# Substitutions in a minibinder against PF1875

A loop lysine, paired with a binder glutamate, marks this site on PF1875, a putative type 4B encapsulin shell protein from Pyrococcus furiosus. Nearby lie leucines, isoleucines and a tyrosine. All structures and binding effects here are computed estimates, awaiting experimental confirmation.

Target sequence: MENNNIMSQVKEIIEAAIKELEDDGFEPDIILAGPIFIRYLPEDVRLKVYEIEELGSDAIIADSKYLGQIKKAAKRISIDPLLQEKEWEKIIEEIPTQE

Starting binder, 63 residues in three helices: SPITEDEKDQILARAAIKIIKAEEKGAKNAKEGLKEVFRIVENGDDYEETKERVQKIVEEVLN

The two are predicted to dock like this:
């Protein structure tokens, strides 16, 4: 359940990054993703996935045709805020409510 | 002017793809090269200098 919820939120983050790149005129086709990011990567992502240990909880979505030419052809995103929020929610739920 | 986050991301993505494809073809120093690329970009101040240093690492991996 928690992984499915995080995967849905990660899908929304990816789609927003793709749309931002598309609005700038790019056609993103790859995602470079850290191992933590990959744990929550939705099955239906249509980007070619490359695992990069150094990225951790981050990913870089890019249009590979323009990486050598245009500085804005890539966008870095992170799921670290989502993971921290979920850990905080678990802590709050385990604290007895004031009765 | 100082290197921007967009410039860092572009340098990283381009270099990483080349290094990963070289690893798939049998390059033996790909993982070490990728670590060095990240270190160079994280510490980079100037775009052209950072790009040039990363290009040298990629060339060493591609050999």
């Amino acid at each position: 359940m928690e992984n499915n919820n995080i995967m849905s939120q990660v899908k929304e983050i990816i789609e927003a990054a793709i749309k931002e790149l598309e609005d700038d005129g790019f056609e993103p086709d790859i995602i470079l993703a850290g191992p933590i990011f990959i744990r929550y990567l939705p099955e239906d992502v249509r980007l070619k996935v490359y695992e990069i240990e150094e990225l951790g909880s981050d990913a870089i979505i890019a249009d590979s045709k323009y990486l050598g030419q245009i500085k804005k052809a890539a966008k870095r995103i992170s799921i670290d805020p989502l993971l921290q929020e979920k850990e905080w929610e678990k802590i709050i739920e385990e604290i007895p409510t004031q009765e | 002017s100082p290197i921007t986050e967009d410039e860092k991301d572009q340098i990283l993505a381009r270099a990483a793809i080349k290094i990963i494809k070289a690893e798939e073809k049998g390059a033996k120093n790909a993982k070490e090269g990728l670590k060095e690329v990240f270190r160079i970009v994280e510490n980079g101040d100037d775009y052209e200098e950072t790009k040039e240093r990363v290009q040298k690492i990629v060339e060493e991996v591609l050999n």

Each step modifies the baseline, the best design so far.

## Step 1: Gln10His, Ala16Trp, Phe38Leu

The binder's Gln10 hydrogen-bonds to the target's Leu67 backbone, Ala16 grazes target Leu32 and Ile52, and Phe38 covers target Ile52, Glu54 and Leu55. Replacing them with histidine, tryptophan and leucine is notable for greatly impairing predicted binding. No reliable pose emerges, and no single substitution can be blamed.

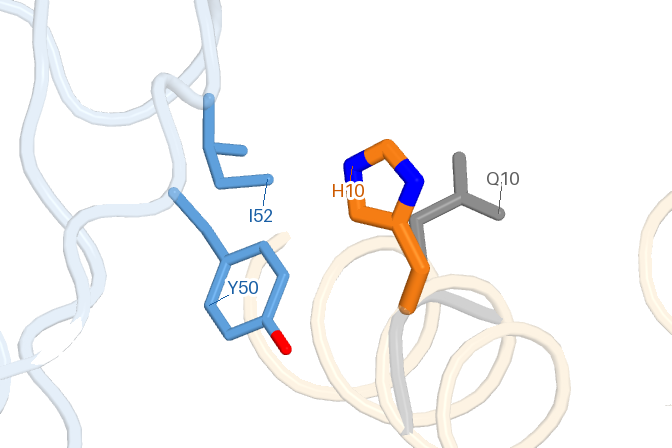
Gln10His near target Tyr50 and Ile52, with the old binder overlaid on the new pose (old side chain gray, new orange, target residues blue). Each close-up shows one of several predicted models, with close polar atoms joined by dashes; only those that persist from model to model count as bonds in the text.

## Step 2: Glu7Asp, Arg14Thr, Phe38Lys

Glu7 forms a salt bridge with target Lys71, Arg14 rests on target Leu67 and Gly68, and Phe38 covers the patch around target Ile52. With aspartate, threonine and lysine there, modelled binding seems far weaker than the baseline's. The pose is uncertain; a shortened acid or a charge on hydrophobic surface could contribute.

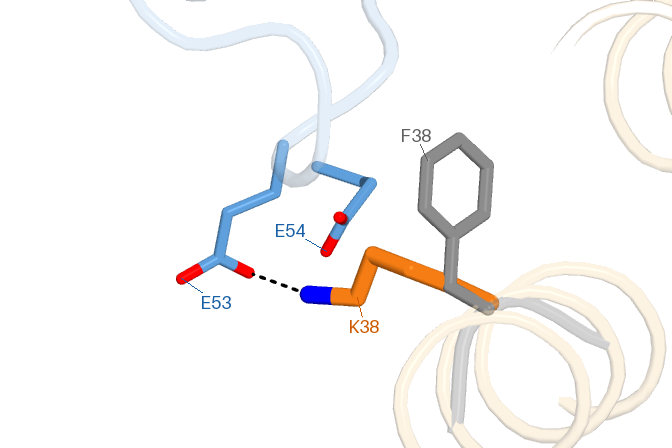
Phe38Lys near target Glu53 and Glu54, with the old binder overlaid on the new pose.

## Step 3: Gln10Asn

Gln10 touches target Lys71 and bonds to the target's Leu67 backbone. Shortening it to asparagine increases predicted affinity, setting a new baseline. Asn10 lies against both residues and hydrogen-bonds to the backbone of target Gly68, Ile70 and Lys71. The shorter amide apparently fits this loop well.

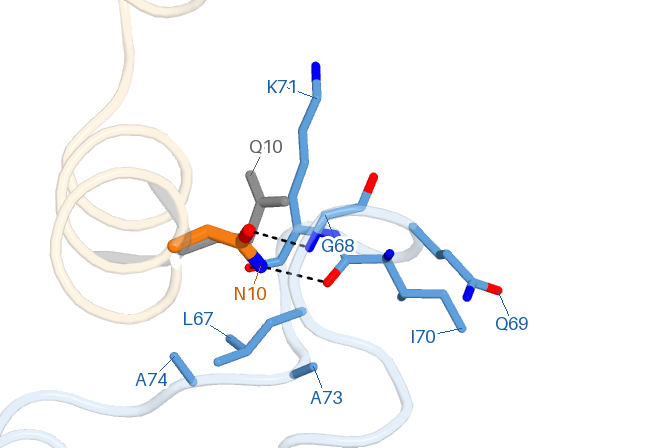
Gln10Asn beside target Leu67, Gly68, Ile70 and Lys71.

## Step 4: Ala13Leu

Ala13 sits against target Leu67. With leucine here, computed binding weakens sharply. No dependable pose remains, suggesting that the helix lies too close to the target for a larger side chain.

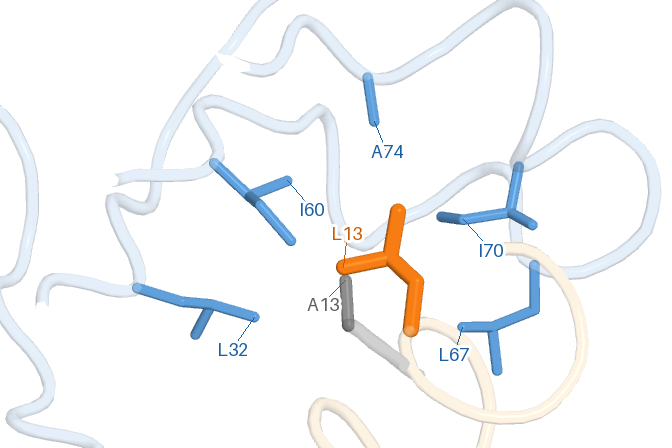
Ala13Leu among target Leu32, Ile60, Leu67, Ile70 and Ala74.

## Step 5: Ile17Trp

Ile17, in contact with target Ile30, becomes tryptophan. The binder's predicted grip is thereby greatly loosened. The complex cannot be modelled with confidence, perhaps because the rigid indole is too bulky here.

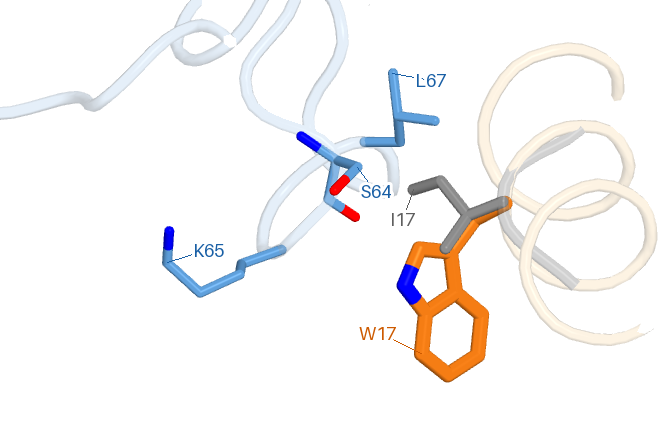
Ile17Trp near target Ser64, Lys65 and Leu67, with the old binder overlaid on the new pose.

## Step 6: Lys35Arg

Lys35 only brushes target Glu54. Arginine here is informative because it doesn't move predicted binding, so the baseline stands. It skims target Glu53 and Glu54, probably too loosely for the choice of positive group to matter.

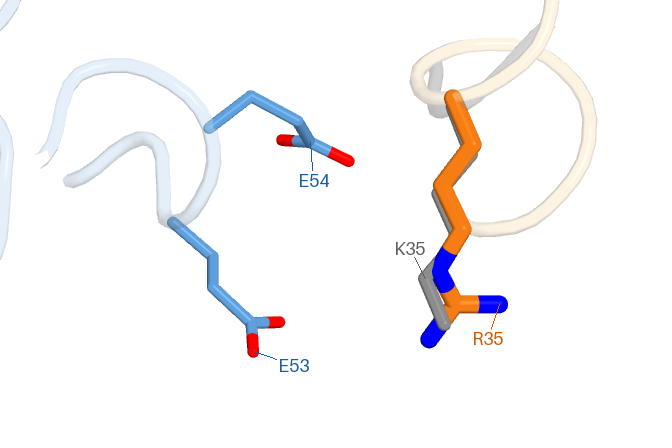
Lys35Arg near target Glu53 and Glu54.

## Step 7: Asp6Glu

Asp6 just reaches target Lys71 and Lys72. Computed binding for the glutamate variant seems level with the baseline, which stays. Glu6 settles against target Lys72, while binder Ala16 replaces Leu34 against target Ile52; these small shifts may cancel.

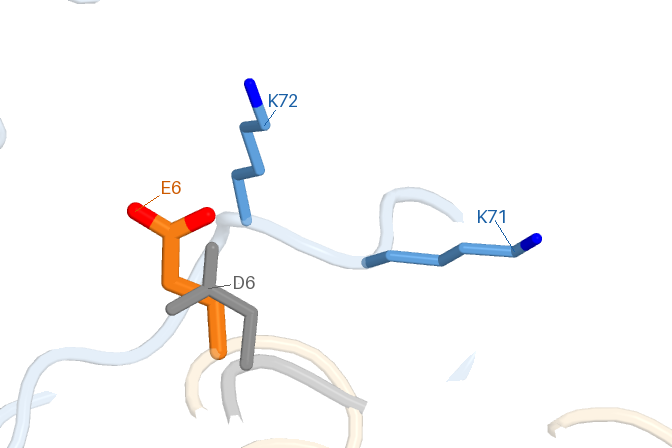
Asp6Glu beside target Lys71 and Lys72.

## Step 8: Gln55Glu

Gln55, in the binder's third helix, has no lasting target contact. Changing it to glutamate does not alter expected affinity and is not kept. The new charge also finds no partner, presumably being too distant.

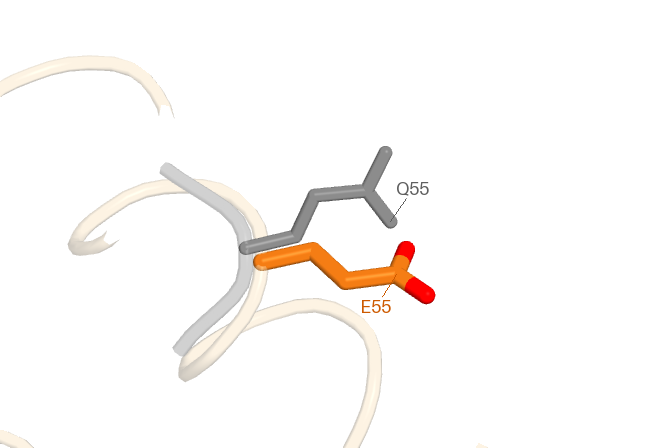
Gln55Glu, with no target residue close enough to draw.

## Step 9: Arg14Trp

Arg14 lies across target Leu67 and Gly68. With tryptophan, predicted binding improves slightly, and this becomes the baseline. The ring covers the same residues, while Ile17 gains target Leu32 and Asn10 loses target Leu67. The benefit may reflect subtle repacking.

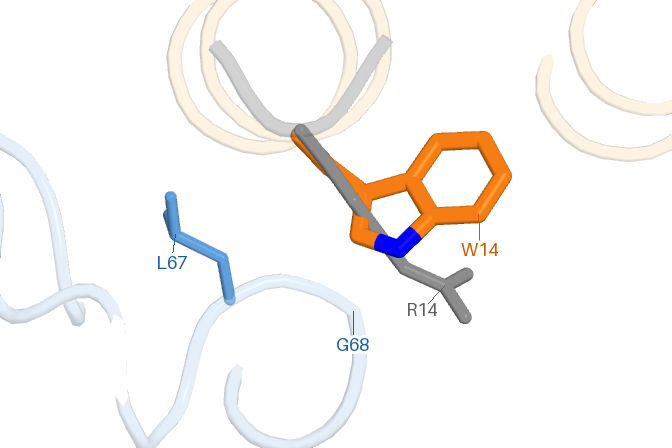
Arg14Trp against target Leu67 and Gly68.

## Step 10: Trp14Ala

Trp14, over target Leu67 and Gly68, is trimmed to alanine. The modelled grip stays about as it was, and tryptophan remains in the baseline. Ala14 still touches target Leu67, which Asn10 regains, while Ile17 loses target Tyr50. A large side chain appears dispensable here.

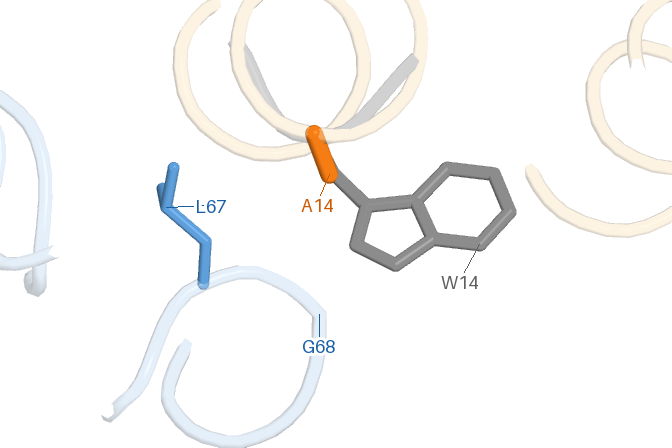
Trp14Ala beside target Leu67 and Gly68.

## Step 11: Ile17Leu, Leu34Ile, Glu59Asp

Ile17 contacts target Ile30, Leu32 and Tyr50, Leu34 meets target Ile52, and Glu59 has no regular partner. Substituting leucine, isoleucine and aspartate deserves attention because it improves predicted binding; all three enter the baseline. Leu17 retains target Ile30 and Tyr50, Ile34 retains target Ile52, and Asp59 stays clear. The contacts do not explain the gain.

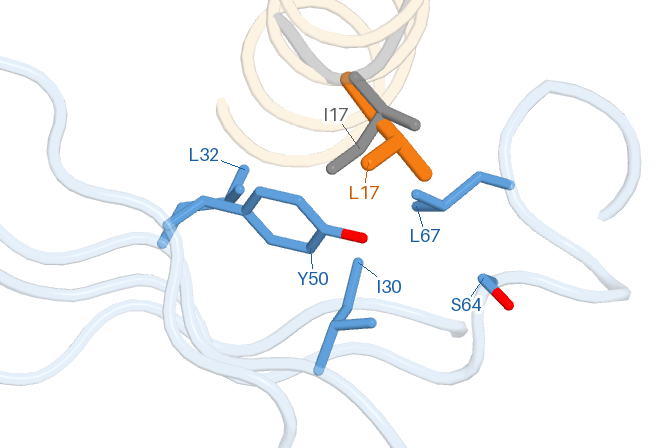
Ile17Leu among target Ile30, Leu32 and Tyr50.

## Step 12: Ile20Ser, Lys21Trp, Phe38Arg

Ile20 leans on target Tyr50 and Ile52, Lys21 grazes that tyrosine, and Phe38 covers target Ile52, Glu54 and Leu55. With serine, tryptophan and arginine, computed binding seems far below the baseline. Trp21 hydrogen-bonds to target Tyr50 and Arg38 forms a salt bridge with target Glu54, but Ser20 and Arg38 both lose target Ile52, and Arg38 also loses target Leu55. The polar gains probably cannot repay the lost hydrophobic packing.

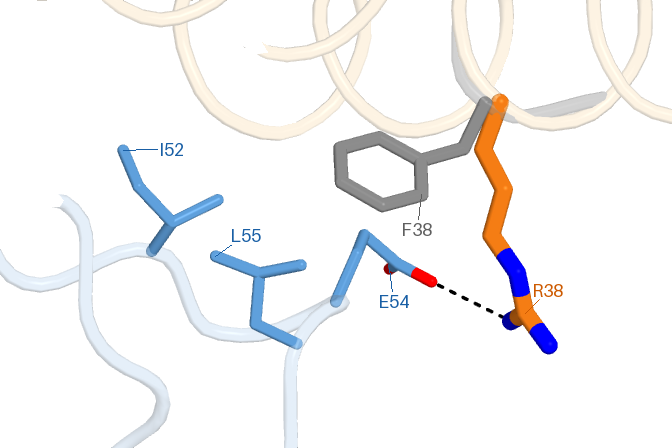
Phe38Arg beside target Ile52, Glu54 and Leu55.

## Step 13: Asn10Gln

Asn10 bonds to the backbone of target Gly68, Ile70 and Lys71. Restoring glutamine leaves predicted affinity unaltered, so asparagine stays. Gln10 now bonds to the backbone of target Tyr66, Leu67, Gln69, Lys71 and Ala73, while binder Glu7 and Tyr47 release that lysine. This network is richer than glutamine's original one, suggesting that asparagine's earlier advantage depends on the surrounding sequence.

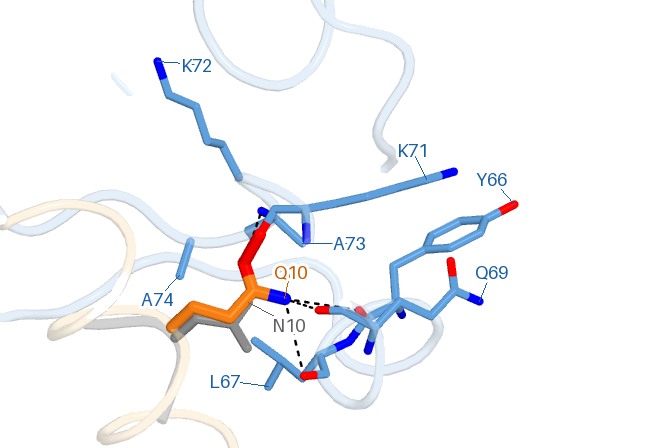
Asn10Gln beside target Tyr66, Leu67, Gln69, Lys71 and Ala73.

## Step 14: Leu12Lys, Trp14Arg, Ile34Leu

Leu12 skims target Ile60 and Arg76, Trp14 covers target Leu67 and Gly68, and Ile34 meets target Ile52. With lysine, arginine and leucine, modelled binding weakens greatly. Lys12 brings a positive charge near target Arg76, Arg14 loses target Gly68, and Leu34 leaves target Ile52. Repulsion is a plausible cause, though this step does not isolate it.

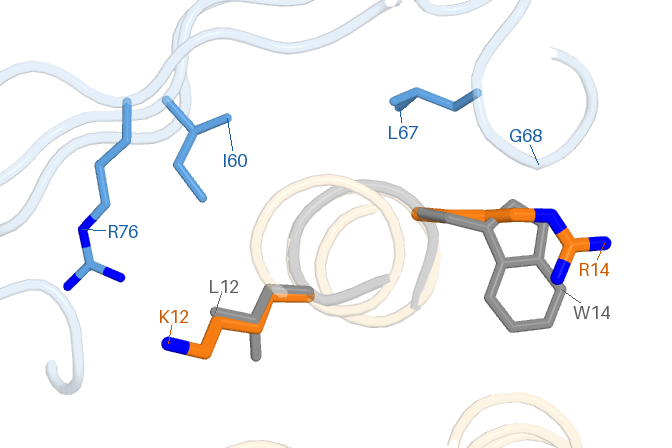
Trp14Arg and Leu12Lys near target Ile60, Leu67, Gly68 and Arg76.

## Step 15: Ile34Leu

Ile34, against target Ile52, returns to leucine on its own. The predicted grip is unchanged, as is the baseline. Leu34 touches target Ile52 and Glu54, so either isomer seems adequate. This hints that Leu17 drives the gain in step 11, although it is not separated from Asp59.

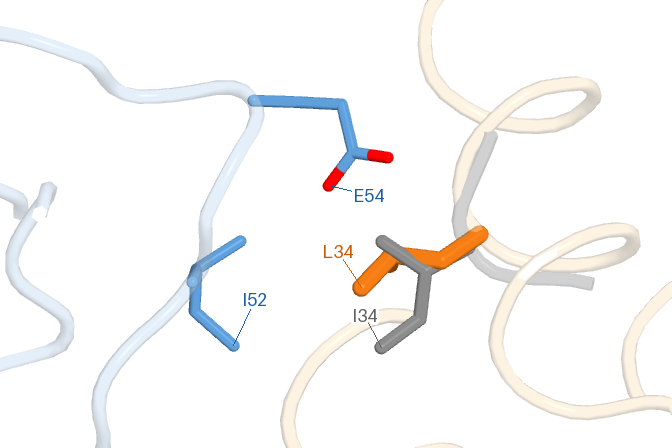
Ile34Leu beside target Ile52 and Glu54.

## Step 16: Tyr47Asp

Tyr47, in the third helix, rests on target Lys71. Aspartate here is worth a look because it doesn't move computed binding; the baseline keeps tyrosine. Asp47 makes no lasting contact, and the salt bridge from binder Asp9 to target Arg76 disappears, as does Leu17's contact with target Ile30. The contacts leave this tolerance unexplained.

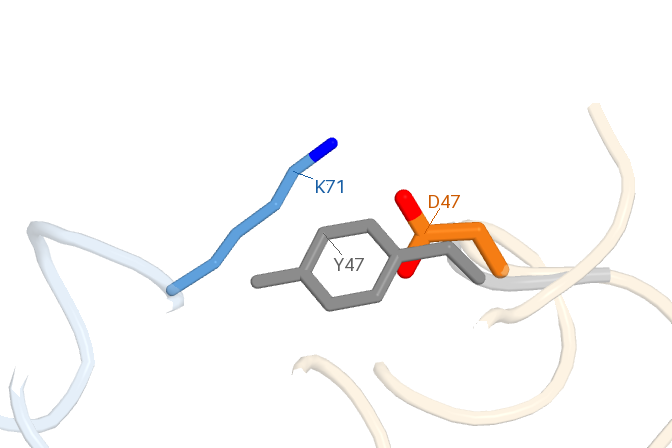
Tyr47Asp near target Lys71.

## Step 17: Asp9Leu, Leu12Glu, Ala16Val

Asp9 pairs with target Arg76, Leu12 brushes that arginine, and Ala16 grazes target Leu32 and Ile52. With leucine, glutamate and valine, predicted binding seems weaker than the baseline's. Leu9 and Val16 add packing and Glu12 takes over the salt bridge, but Glu7 loses target Lys71 and Asn10 its bond to target Ile70. Added bulk may displace the first helix.

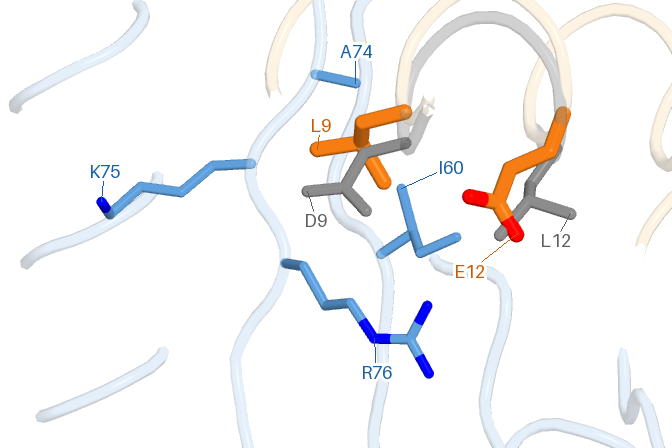
Asp9Leu and Leu12Glu near target Ile60, Ala74, Lys75 and Arg76.

## Step 18: Asp6Glu, Asn10Glu, Trp14Arg

Asp6 skims target Lys71 and Lys72, Asn10 bonds to the target loop's backbone, and Trp14 covers target Leu67 and Gly68. Introducing two glutamates and an arginine does not alter expected affinity, and the baseline holds. Glu6 reaches target Lys72, Glu10 keeps only the backbone bond to target Gly68, and Arg14 touches target Leu67. Attraction to the lysines may offset the lost bonds. Arg14's acceptability here further implicates Lys12 in step 14.

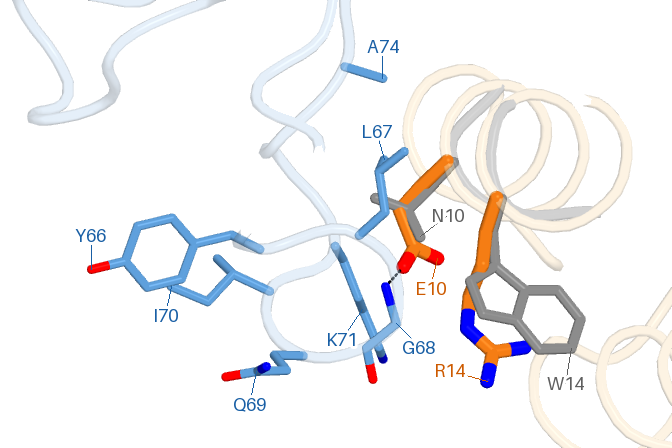
Asn10Glu and Trp14Arg beside target Leu67, Gly68, Ile70 and Lys71.

## The resulting design and what the target favors

The best design carries Gln10Asn, Arg14Trp, Ile17Leu, Leu34Ile and Glu59Asp. Its predicted binding is far better than the starting binder's, with a confidently modelled interface.

Final sequence: SPITEDEKDNILAWAALKIIKAEEKGAKNAKEGIKEVFRIVENGDDYEETKERVQKIVDEVLN

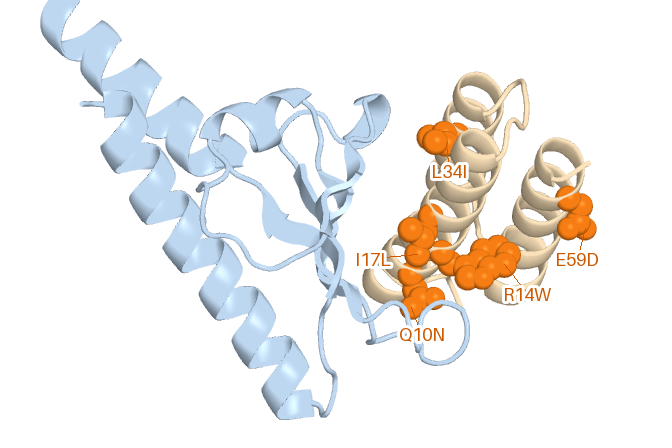
The final complex, with the target pale blue, the binder pale orange and substituted side chains as orange spheres.

The predictions favor a closely fitted hydrophobic face: small Ala13 against target Leu67, medium aliphatic residues at binder positions 17, 20 and 34 over target Ile30, Tyr50 and Ile52, and Phe38 across target Ile52 and Leu55. Support for Ile20 and Phe38 comes only from combined substitutions.

At the target loop, they favor an amide at binder position 10 that bonds to the backbone: asparagine, or equally glutamine in the final setting. Binder Glu7 and Asp9 complement target Lys71 and Arg76, though each salt bridge can lapse without a predicted penalty. Binder positions 6, 14, 35, 47 and 55 tolerate the substitutions tried.

The predictions argue against bulk at position 13 and tryptophan at 17 and, more tentatively, against a positive charge at 12 or trading hydrophobic cover for polar contacts at 20 and 38.